Interviewer: The target is holo-[acyl-carrier-protein] synthase from Spiroplasma: MKNVGIDIIEINRMQLKPEFIKRYLSQEEWKEFQTLATEFSKKQFLASKWALKEAIYKALPSEHLVFDQINITENEYGQPTVKIKDYQISLSLSHNQTNVVAIAICH

The starting nanobody, numbered sequentially along its chain, is: EVQLVESGGGVVQPGGSLRLSCAASGFTLSLYPMYWYRQAAGIERELIASIGSSGFTFYVDSVKGRFTISRDNSENTMYLQMNSLRAEDTGLYYCAREGRIRSPFVLNADYWGQGTLVTVSS

Predicted structure:
């Protein structure tokens, strides 16, 4: 069964306080977040992770997904990837200065 | 049916310790972000500690170093160990579960316990 999820979110609305962030970042993503230098790069990172996870959630409506257990990585081509059970999931992300859009396709 | 039941509250002198328990039923506690909130008289509930499904913990500055959140998955119970208690810690303590996170902008719990009262008095 193929399912598609998509999400869009405003970069500047992202909250930088840990109590908001730790709800949806994995431990590995939190470590990466802490290496970012600017407020914009931090908010863009957060918006990207949220949009990808929301898209994944929408693409897997029958799964119990907890966002801080989802770890998004990049493959050798810079594309976002995720491992959830044996699902085959394709992810893509795009952004401008104000918004991030993410799509997830479960094959 | 999802239920959360707090216990372990009581009266204690400043500098004392209490351990609060949050027994969960109707769901597997370790699969959800779980929270401790407290509410002093006349004030909105405030988040004080959380534990993510991965075990990742968070504490607000006012309790960091004094409070420890933990869980026992075999008993489906979350705990809050409170040490070095102060008068300002007096309040009603709630455990809460956040089910599906609906927004990165707002903290939302979908299930709450009834609360357990902690009084720190000389």
């Amino acid at each position: 069964m193929k399912n598609v999820g998509i999400d869009i979110i405003e970069i500047n609305r992202m909250q930088l306080k840990p109590e908001f962030i730790k709800r949806y970042l994995s431990q590995e993503e939190w470590k990466e977040f802490q290496t970012l230098a600017t407020e914009f790069s931090k908010k863009q990172f957060l918006a990207s992770k949220w949009a990808l996870k929301e898209a994944i959630y929408k693409a897997l409506p029958s799964e119990h997904l907890v966002f801080d257990q989802i770890n998004i990585t990049e493959n050798e081509y810079g594309q976002p990837t995720v491992k959830i059970k044996d699902y085959q999931i394709s992810l893509s992300l795009s952004h401008n200065q104000t918004n991030v859009v993410a799509i997830a396709i479960c094959h | 049916e999802v239920q959360l039941v707090e216990s372990g509250g009581g009266v204690v002198q400043p500098g004392g310790s209490l351990r609060l328990s949050c027994a969960a039923s109707g769901f597997t506690l370790s699969l959800y972000p779980m929270y401790w909130y407290r509410q002093a008289a006349g004030i909105e509930r405030e988040l004080i500690a959380s534990i993510g499904s991965s075990g990742f913990t968070f504490y607000v500055d006012s309790v960091k170093g004094r409070f420890t959140i933990s869980r026992d998955n075999s008993e489906n119970t979350m705990y809050l160990q409170m040490n070095s208690l102060r008068a300002e810690d007096t309040g009603l303590y709630y455990c809460a579960r956040e089910g599906r996170i609906r927004s990165p902008f707002v903290l939302n719990a979908d299930y709450w316990g009834q609360g357990t009262l902690v009084t720190v008095s000389s």

Designer: Every structure and outcome here is predicted, and none comes from measurement.

Interviewer: How does a mutant with Val106 to His, in the binder's CDR3, fare against the target?

Designer: It is predicted to fare worse than its parent, the starting design. Val106 makes a backbone hydrogen bond to target Arg23. The mutant has no reliable bound structure, so the contacts cannot say why histidine hurts.

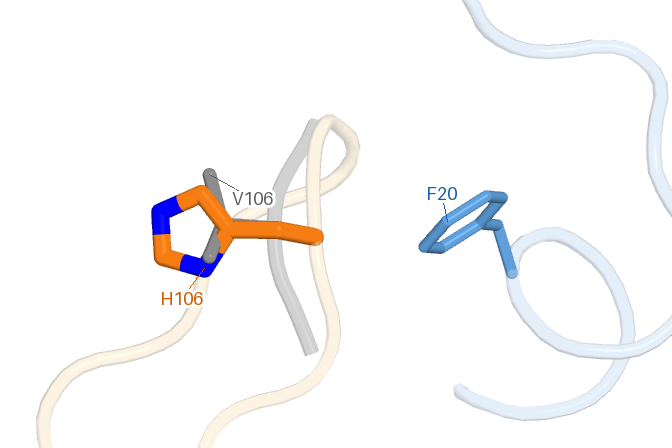
Binder Val106 to His is shown near target Phe20, with the old side chain gray, the new one orange and the target blue. Each close-up shows one of several predicted models, with close polar atoms joined by dashes; some don't hold up in repeat predictions, and the text doesn't count them.

Interviewer: What does Ser103 to Glu, in the same loop, do to the strength of the complex?

Designer: It weakens the modelled complex. Ser103 also forms a backbone hydrogen bond with target Arg23. The mutant's placement is uncertain, but a longer, charged side chain may fit this stretch poorly.

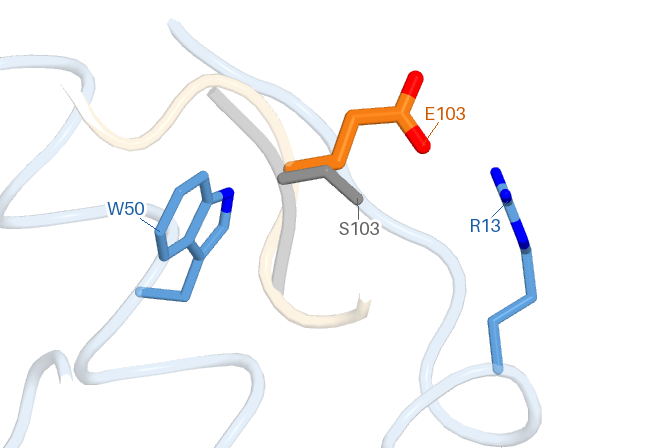
Binder Ser103 to Glu is shown with target Arg13 and Trp50.

Interviewer: Does Phe105 to Asp, also in CDR3, weaken or strengthen the association?

Designer: It is predicted to do neither. Phenylalanine rests against target Ile9, Arg13 and Met14, whereas aspartate forms a salt bridge with Arg13 and touches Gln15. Binder Ser53 also gains a backbone hydrogen bond to target Gln69. The polar gains seem to offset the lost packing, and the parent stays.

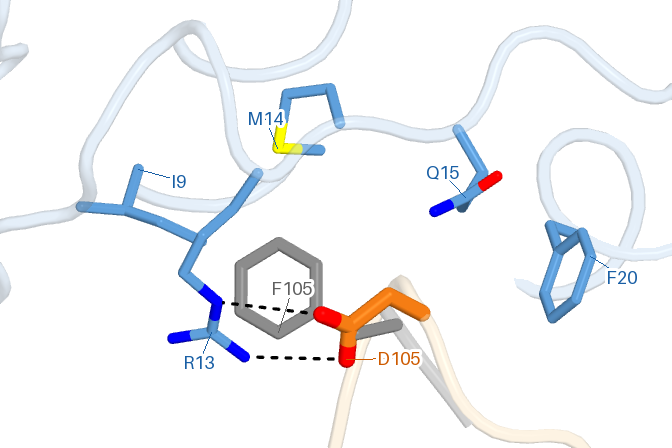
Binder Phe105 to Asp is shown with target Ile9, Arg13, Met14 and Gln15.

Interviewer: What's the binding outcome of combining Ser53 to Arg and Phe58 to Asn in CDR2 with Arg100 to Tyr in CDR3?

Designer: A predicted reduction. In the parent, Ser53 hydrogen-bonds to target Asp68 and Gln69, and Phe58 lies against target Pro18, Glu19 and Lys22. Arg100 contacts target Tyr57 and forms a salt bridge with target Glu54, which neutral tyrosine cannot reproduce. With no dependable mutant structure, I cannot single out one replacement.

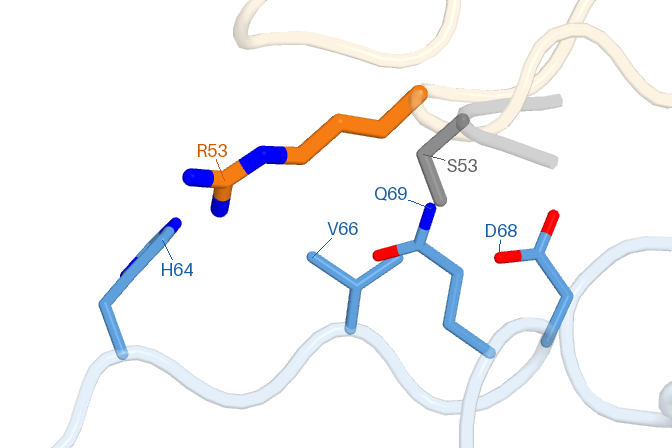
Binder Ser53 to Arg is shown with target His64, Val66, Asp68 and Gln69.

Interviewer: I need a binder at least as good as the parent. Does Phe105 to Asn clear that bar?

Designer: Yes, it is predicted to surpass it, and it becomes the parent. Asparagine trades the ring's packing for hydrogen bonds to the backbone of target Arg13 and Gln15, and leans on Gln15. Binder Leu107 loses contact with target Glu19. An amide can donate hydrogen bonds as well as accept them, which may explain why it helps where aspartate only breaks even.

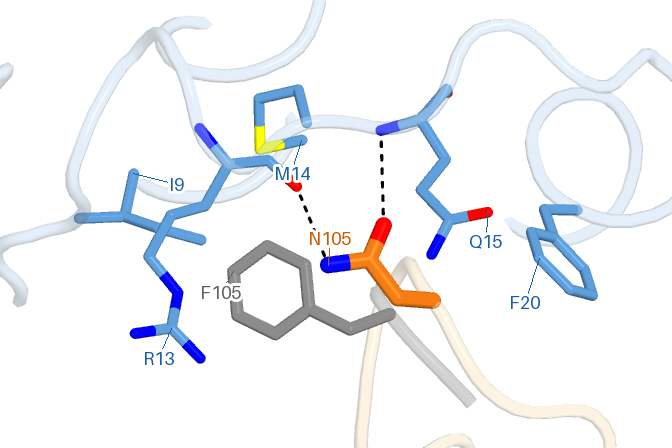
Binder Phe105 to Asn is shown with target Ile9, Arg13, Met14 and Gln15.

Interviewer: How does Leu107 to Ile, further along CDR3, compare with this parent?

Designer: It fares far better in the prediction and is carried forward. Leucine in this parent touches only target Arg23, while isoleucine reaches Phe20 as well. The two are equally large and both hydrophobic, so branching nearer the backbone probably gives a better fit.

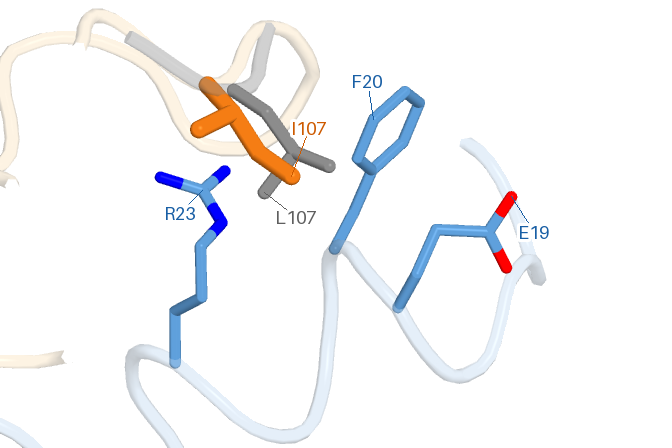
Binder Leu107 to Ile is shown with target Glu19, Phe20 and Arg23.

Interviewer: What does Pro104 to Tyr, in the middle of CDR3, do to the complex?

Designer: It is expected to weaken it greatly. Proline nestles against target Met14, Tyr24 and Trp50, with a backbone hydrogen bond to Arg23. The mutant cannot be placed with confidence, but I suspect tyrosine is too bulky and gives up proline's restraint on the loop.

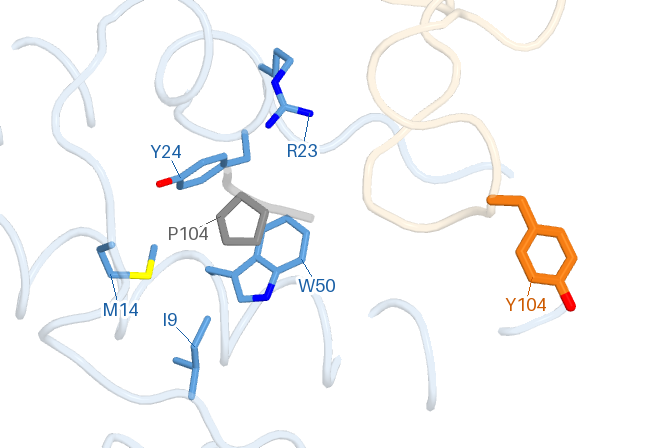
Binder Pro104 to Tyr is laid onto the parent's pose beside target Met14, Tyr24 and Trp50.

Interviewer: Do Thr57 to Gln in CDR2, with Ile101 to Trp and Arg102 to Trp in CDR3, weaken or strengthen the association?

Designer: They weaken the predicted association sharply. Thr57 makes a backbone hydrogen bond to target Lys22, Ile101 sits against target Arg23 and Trp50, and Arg102 only grazes that tryptophan. The large new rings might crowd this surface, but no clear binding mode emerges and the effects cannot be separated.

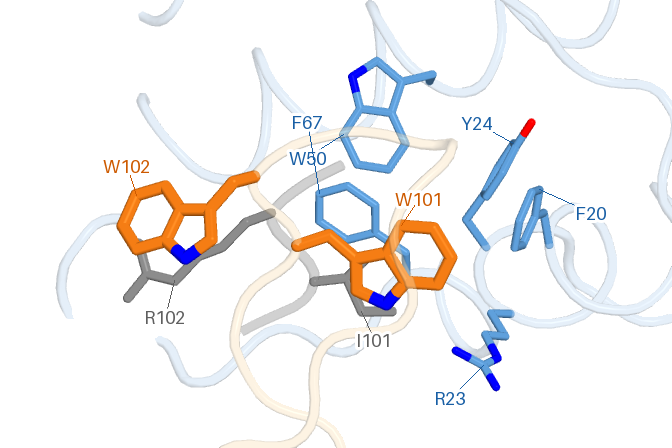
Binder Ile101 to Trp and Arg102 to Trp are shown with target Arg23, Tyr24, Trp50 and Phe67.

Interviewer: What's the binding outcome of Ser54 to Asp in CDR2?

Designer: A computed reduction. Serine hydrogen-bonds to target Asp68 and makes backbone bonds with Gln27 and Asp68. Aspartate gains a salt bridge to target Lys22 but loses the bonds to Asp68 and puts a negative charge beside it. Binder Ser53, Phe56 and Thr57 lose contacts too, so repulsion may unsettle the loop.

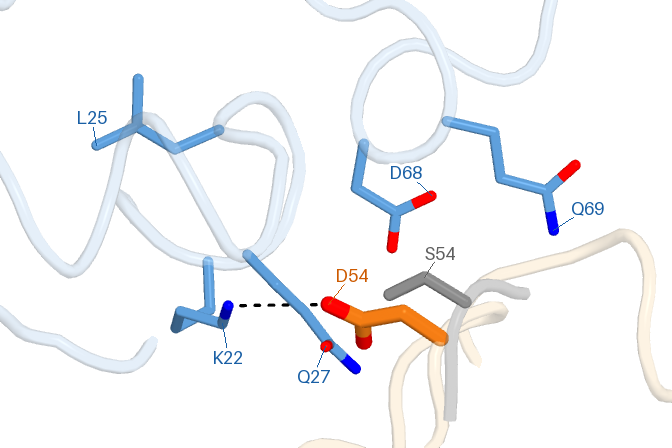
Binder Ser54 to Asp is shown with target Lys22, Gln27 and Asp68.

Interviewer: Does Phe58 to Arg at least match the parent?

Designer: No, it is predicted to fall far short. In this parent, phenylalanine covers target Pro18 and Glu19. Arginine keeps those contacts but also meets target Lys22, and the like charges probably repel. Binder Ser54 also loses its backbone hydrogen bond to target Gln27.

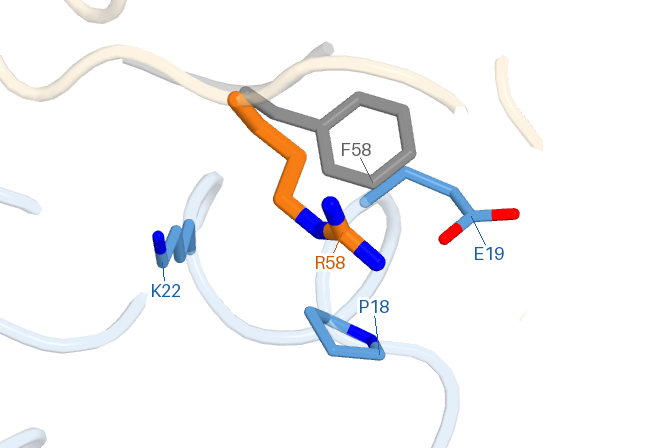
Binder Phe58 to Arg is shown with target Pro18, Glu19 and Lys22.

Interviewer: How does Pro104 to Lys fare?

Designer: Far worse, by prediction, and without a trustworthy bound structure. Proline's packing partners, target Met14, Tyr24 and Trp50, are largely nonpolar and would plausibly be poor company for a long, charged chain.

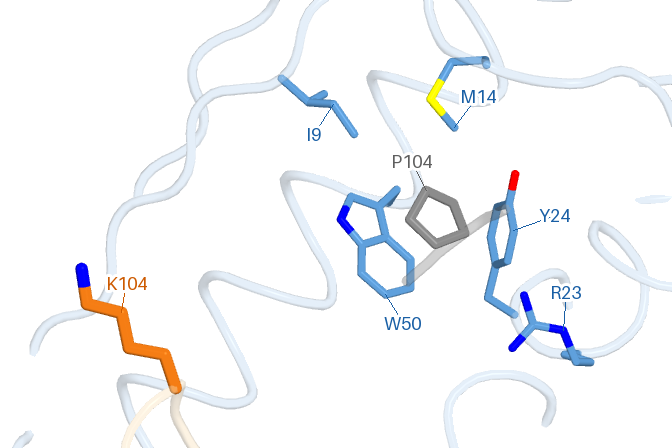
Binder Pro104 to Lys is laid onto the parent's pose beside target Met14, Arg23, Tyr24 and Trp50.

Interviewer: What does Pro104 to Leu do to the strength of the complex?

Designer: It greatly weakens the computed complex and leaves its arrangement uncertain. Leucine is hydrophobic like the target patch that proline touches, so being nonpolar is apparently not enough.

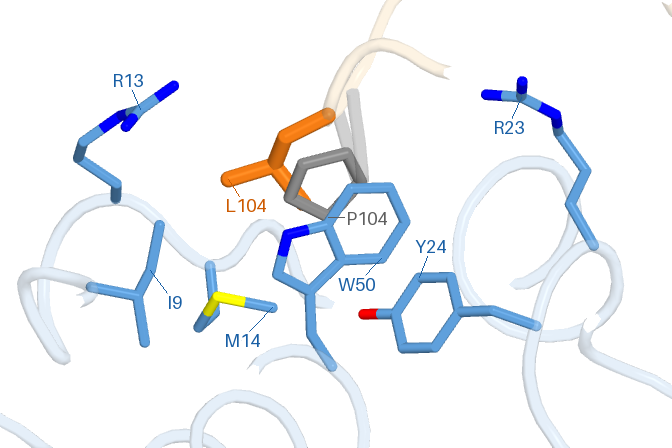
Binder Pro104 to Leu is shown with target Ile9, Met14, Tyr24 and Trp50.

Interviewer: And does Pro104 to Ile weaken or strengthen the association?

Designer: It is predicted to weaken it severely, again with no settled placement. Moving the branch does not make up for losing proline. Its compact shape, its constrained backbone or both could account for every result at this position.

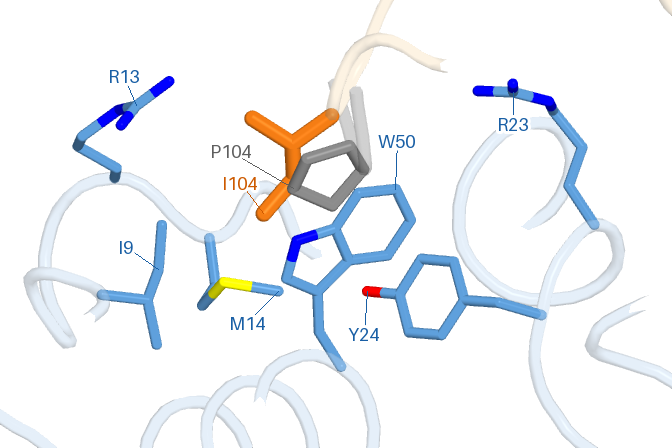
Binder Pro104 to Ile is shown with target Ile9, Met14, Tyr24 and Trp50.

Interviewer: What's the binding outcome of Ile101 to Thr?

Designer: A large predicted reduction. Isoleucine presses against target Arg23 and Trp50, while the smaller, more polar threonine only brushes them and Glu54. Elsewhere, binder Asn105 and Ile107 gain packing as Leu47 and Ser54 lose some. The likeliest cost is the loss of snug hydrophobic contact at 101.

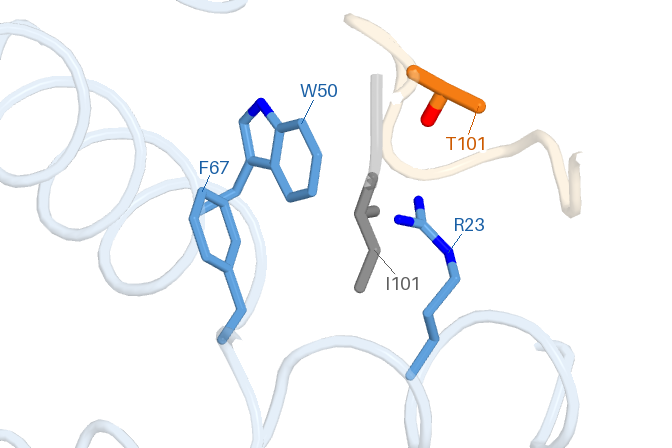
Binder Ile101 to Thr is shown with target Arg23, Trp50 and Phe67.

Interviewer: Is a mutant with Phe58 to Tyr, Ile101 to Pro and Asn105 to Phe at least as good as the parent?

Designer: No, its predicted binding falls far short. Tyr58 keeps the ring's contacts and adds a hydrogen bond to target Glu19, and Pro101 still touches target Arg23 and Trp50. Phe105 exchanges asparagine's hydrogen bonds for packing against target Ile9, Arg13 and Met14. Binder Leu31 and Ser54 lose backbone bonds to target His64 and Asp68, respectively. The earlier comparison at 105 suggests phenylalanine contributes, but its share is unknown.

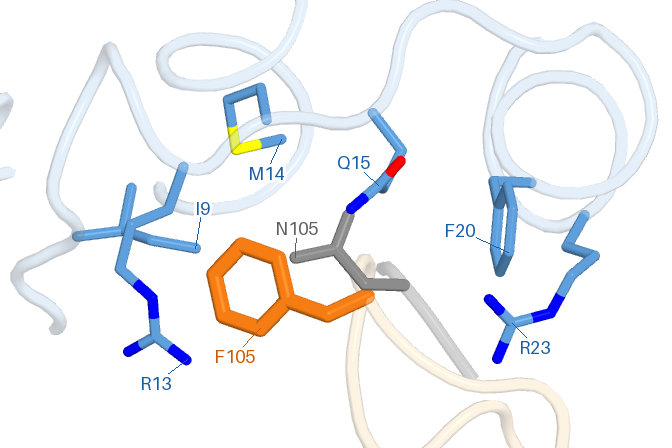
Binder Asn105 to Phe is shown with target Ile9, Arg13, Met14 and Gln15.

Interviewer: How do Phe58 to Tyr, Ser103 to Gly and Asn105 to Phe fare together?

Designer: Far worse in the prediction, with no reliable structure to inspect. Phenylalanine lacks the amide that bonds to target Arg13 and Gln15, and glycine might loosen the backbone that holds target Arg23. The effect of tyrosine alone remains unknown.

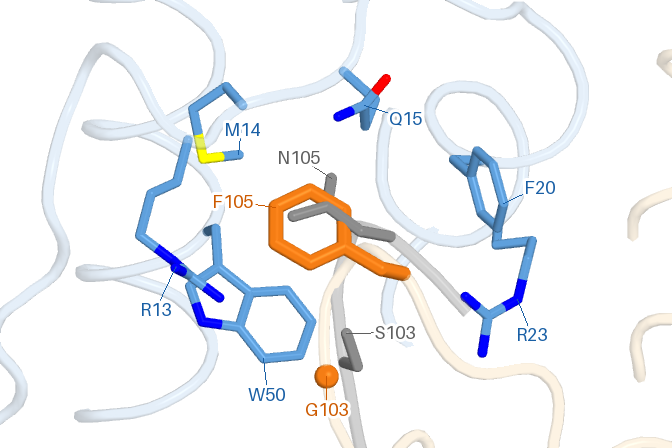
Binder Asn105 to Phe and Ser103 to Gly are shown with target Arg13, Gln15, Arg23 and Trp50.

Interviewer: What does Phe58 to Lys do to the complex?

Designer: It is expected to weaken it greatly. The ring that lies on target Pro18 and Glu19 is gone, and the new contacts are unclear. As with arginine, a positive charge near target Lys22 is a plausible cause.

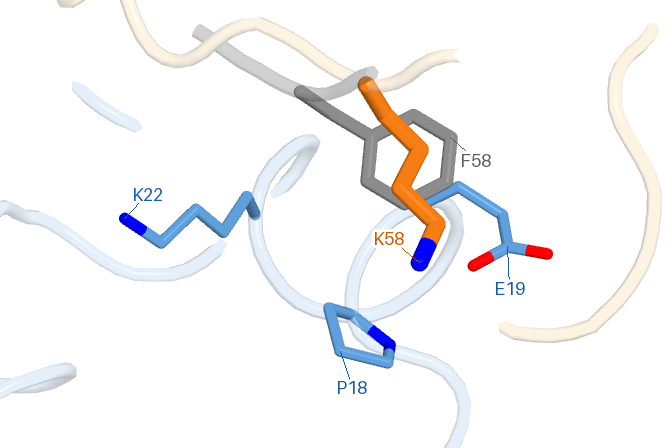
Binder Phe58 to Lys is shown with target Pro18, Glu19 and Lys22.

Interviewer: Do Tyr32 to Ser in CDR1, with Ser53 to Ala and Phe56 to Leu in CDR2, weaken or strengthen the association?

Designer: They strengthen the predicted association, and all are kept. Ser32 gives up tyrosine's contact with target His64. Ala53 retains a backbone hydrogen bond to target Asp68 and touches Gln69, but loses serine's other bonds to them and its contact with Val66. Leu56 meets target Lys22, Gln27 and Trp30, as phenylalanine does. Binder Leu31 and Arg100 lose hydrogen bonds to target His64 and Tyr57, respectively. These contacts do not explain the gain, and no single replacement can take the credit.

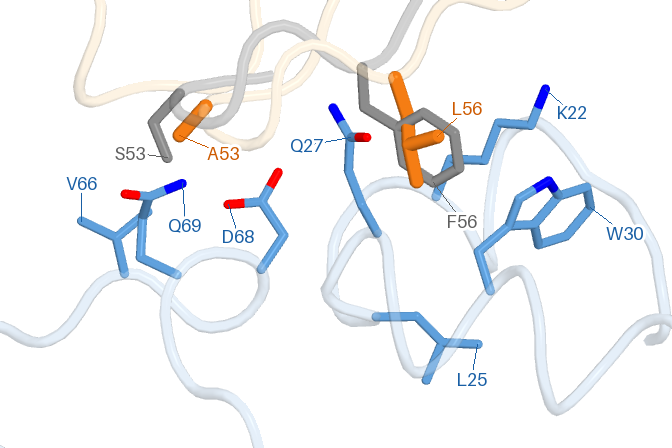
Binder Phe56 to Leu and Ser53 to Ala are shown with target Lys22, Gln27, Trp30, Asp68 and Gln69.

Interviewer: Which design is best overall?

Designer: This last mutant, which carries Ser32, Ala53, Leu56, Asn105 and Ile107 and is predicted to bind far better than the start: EVQLVESGGGVVQPGGSLRLSCAASGFTLSLSPMYWYRQAAGIERELIASIGASGLTFYVDSVKGRFTISRDNSENTMYLQMNSLRAEDTGLYYCAREGRIRSPNVINADYWGQGTLVTVSS

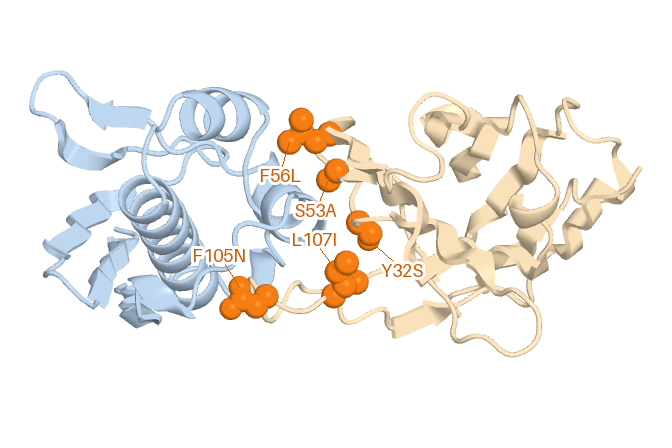
The whole final complex is shown with the target pale blue, the binder pale orange and side chains that differ from the start as orange spheres.

Interviewer: So what does this target want from a binder?

Designer: The predictions favor a CDR3 that gathers around target Arg23, with a salt bridge from binder Glu98 and backbone hydrogen bonds from Ser103, Pro104 and Val106. That loop does best with compact, rigid proline at 104, hydrophobic isoleucine at 101 and 107, and asparagine's neutral amide at 105 to meet the target's backbone. Binder Arg100 supplies a positive partner for target Glu54.

In CDR2, they favor small, uncharged serine at 54 and phenylalanine's ring at 58. Ala53 and Leu56 are supported only as a set with CDR1's Ser32. They disfavor negative charge at 54 beside target Asp68, positive charge at 58 beside target Lys22, and, in CDR3, threonine at 101, glutamate at 103, histidine at 106 and larger side chains in place of Pro104.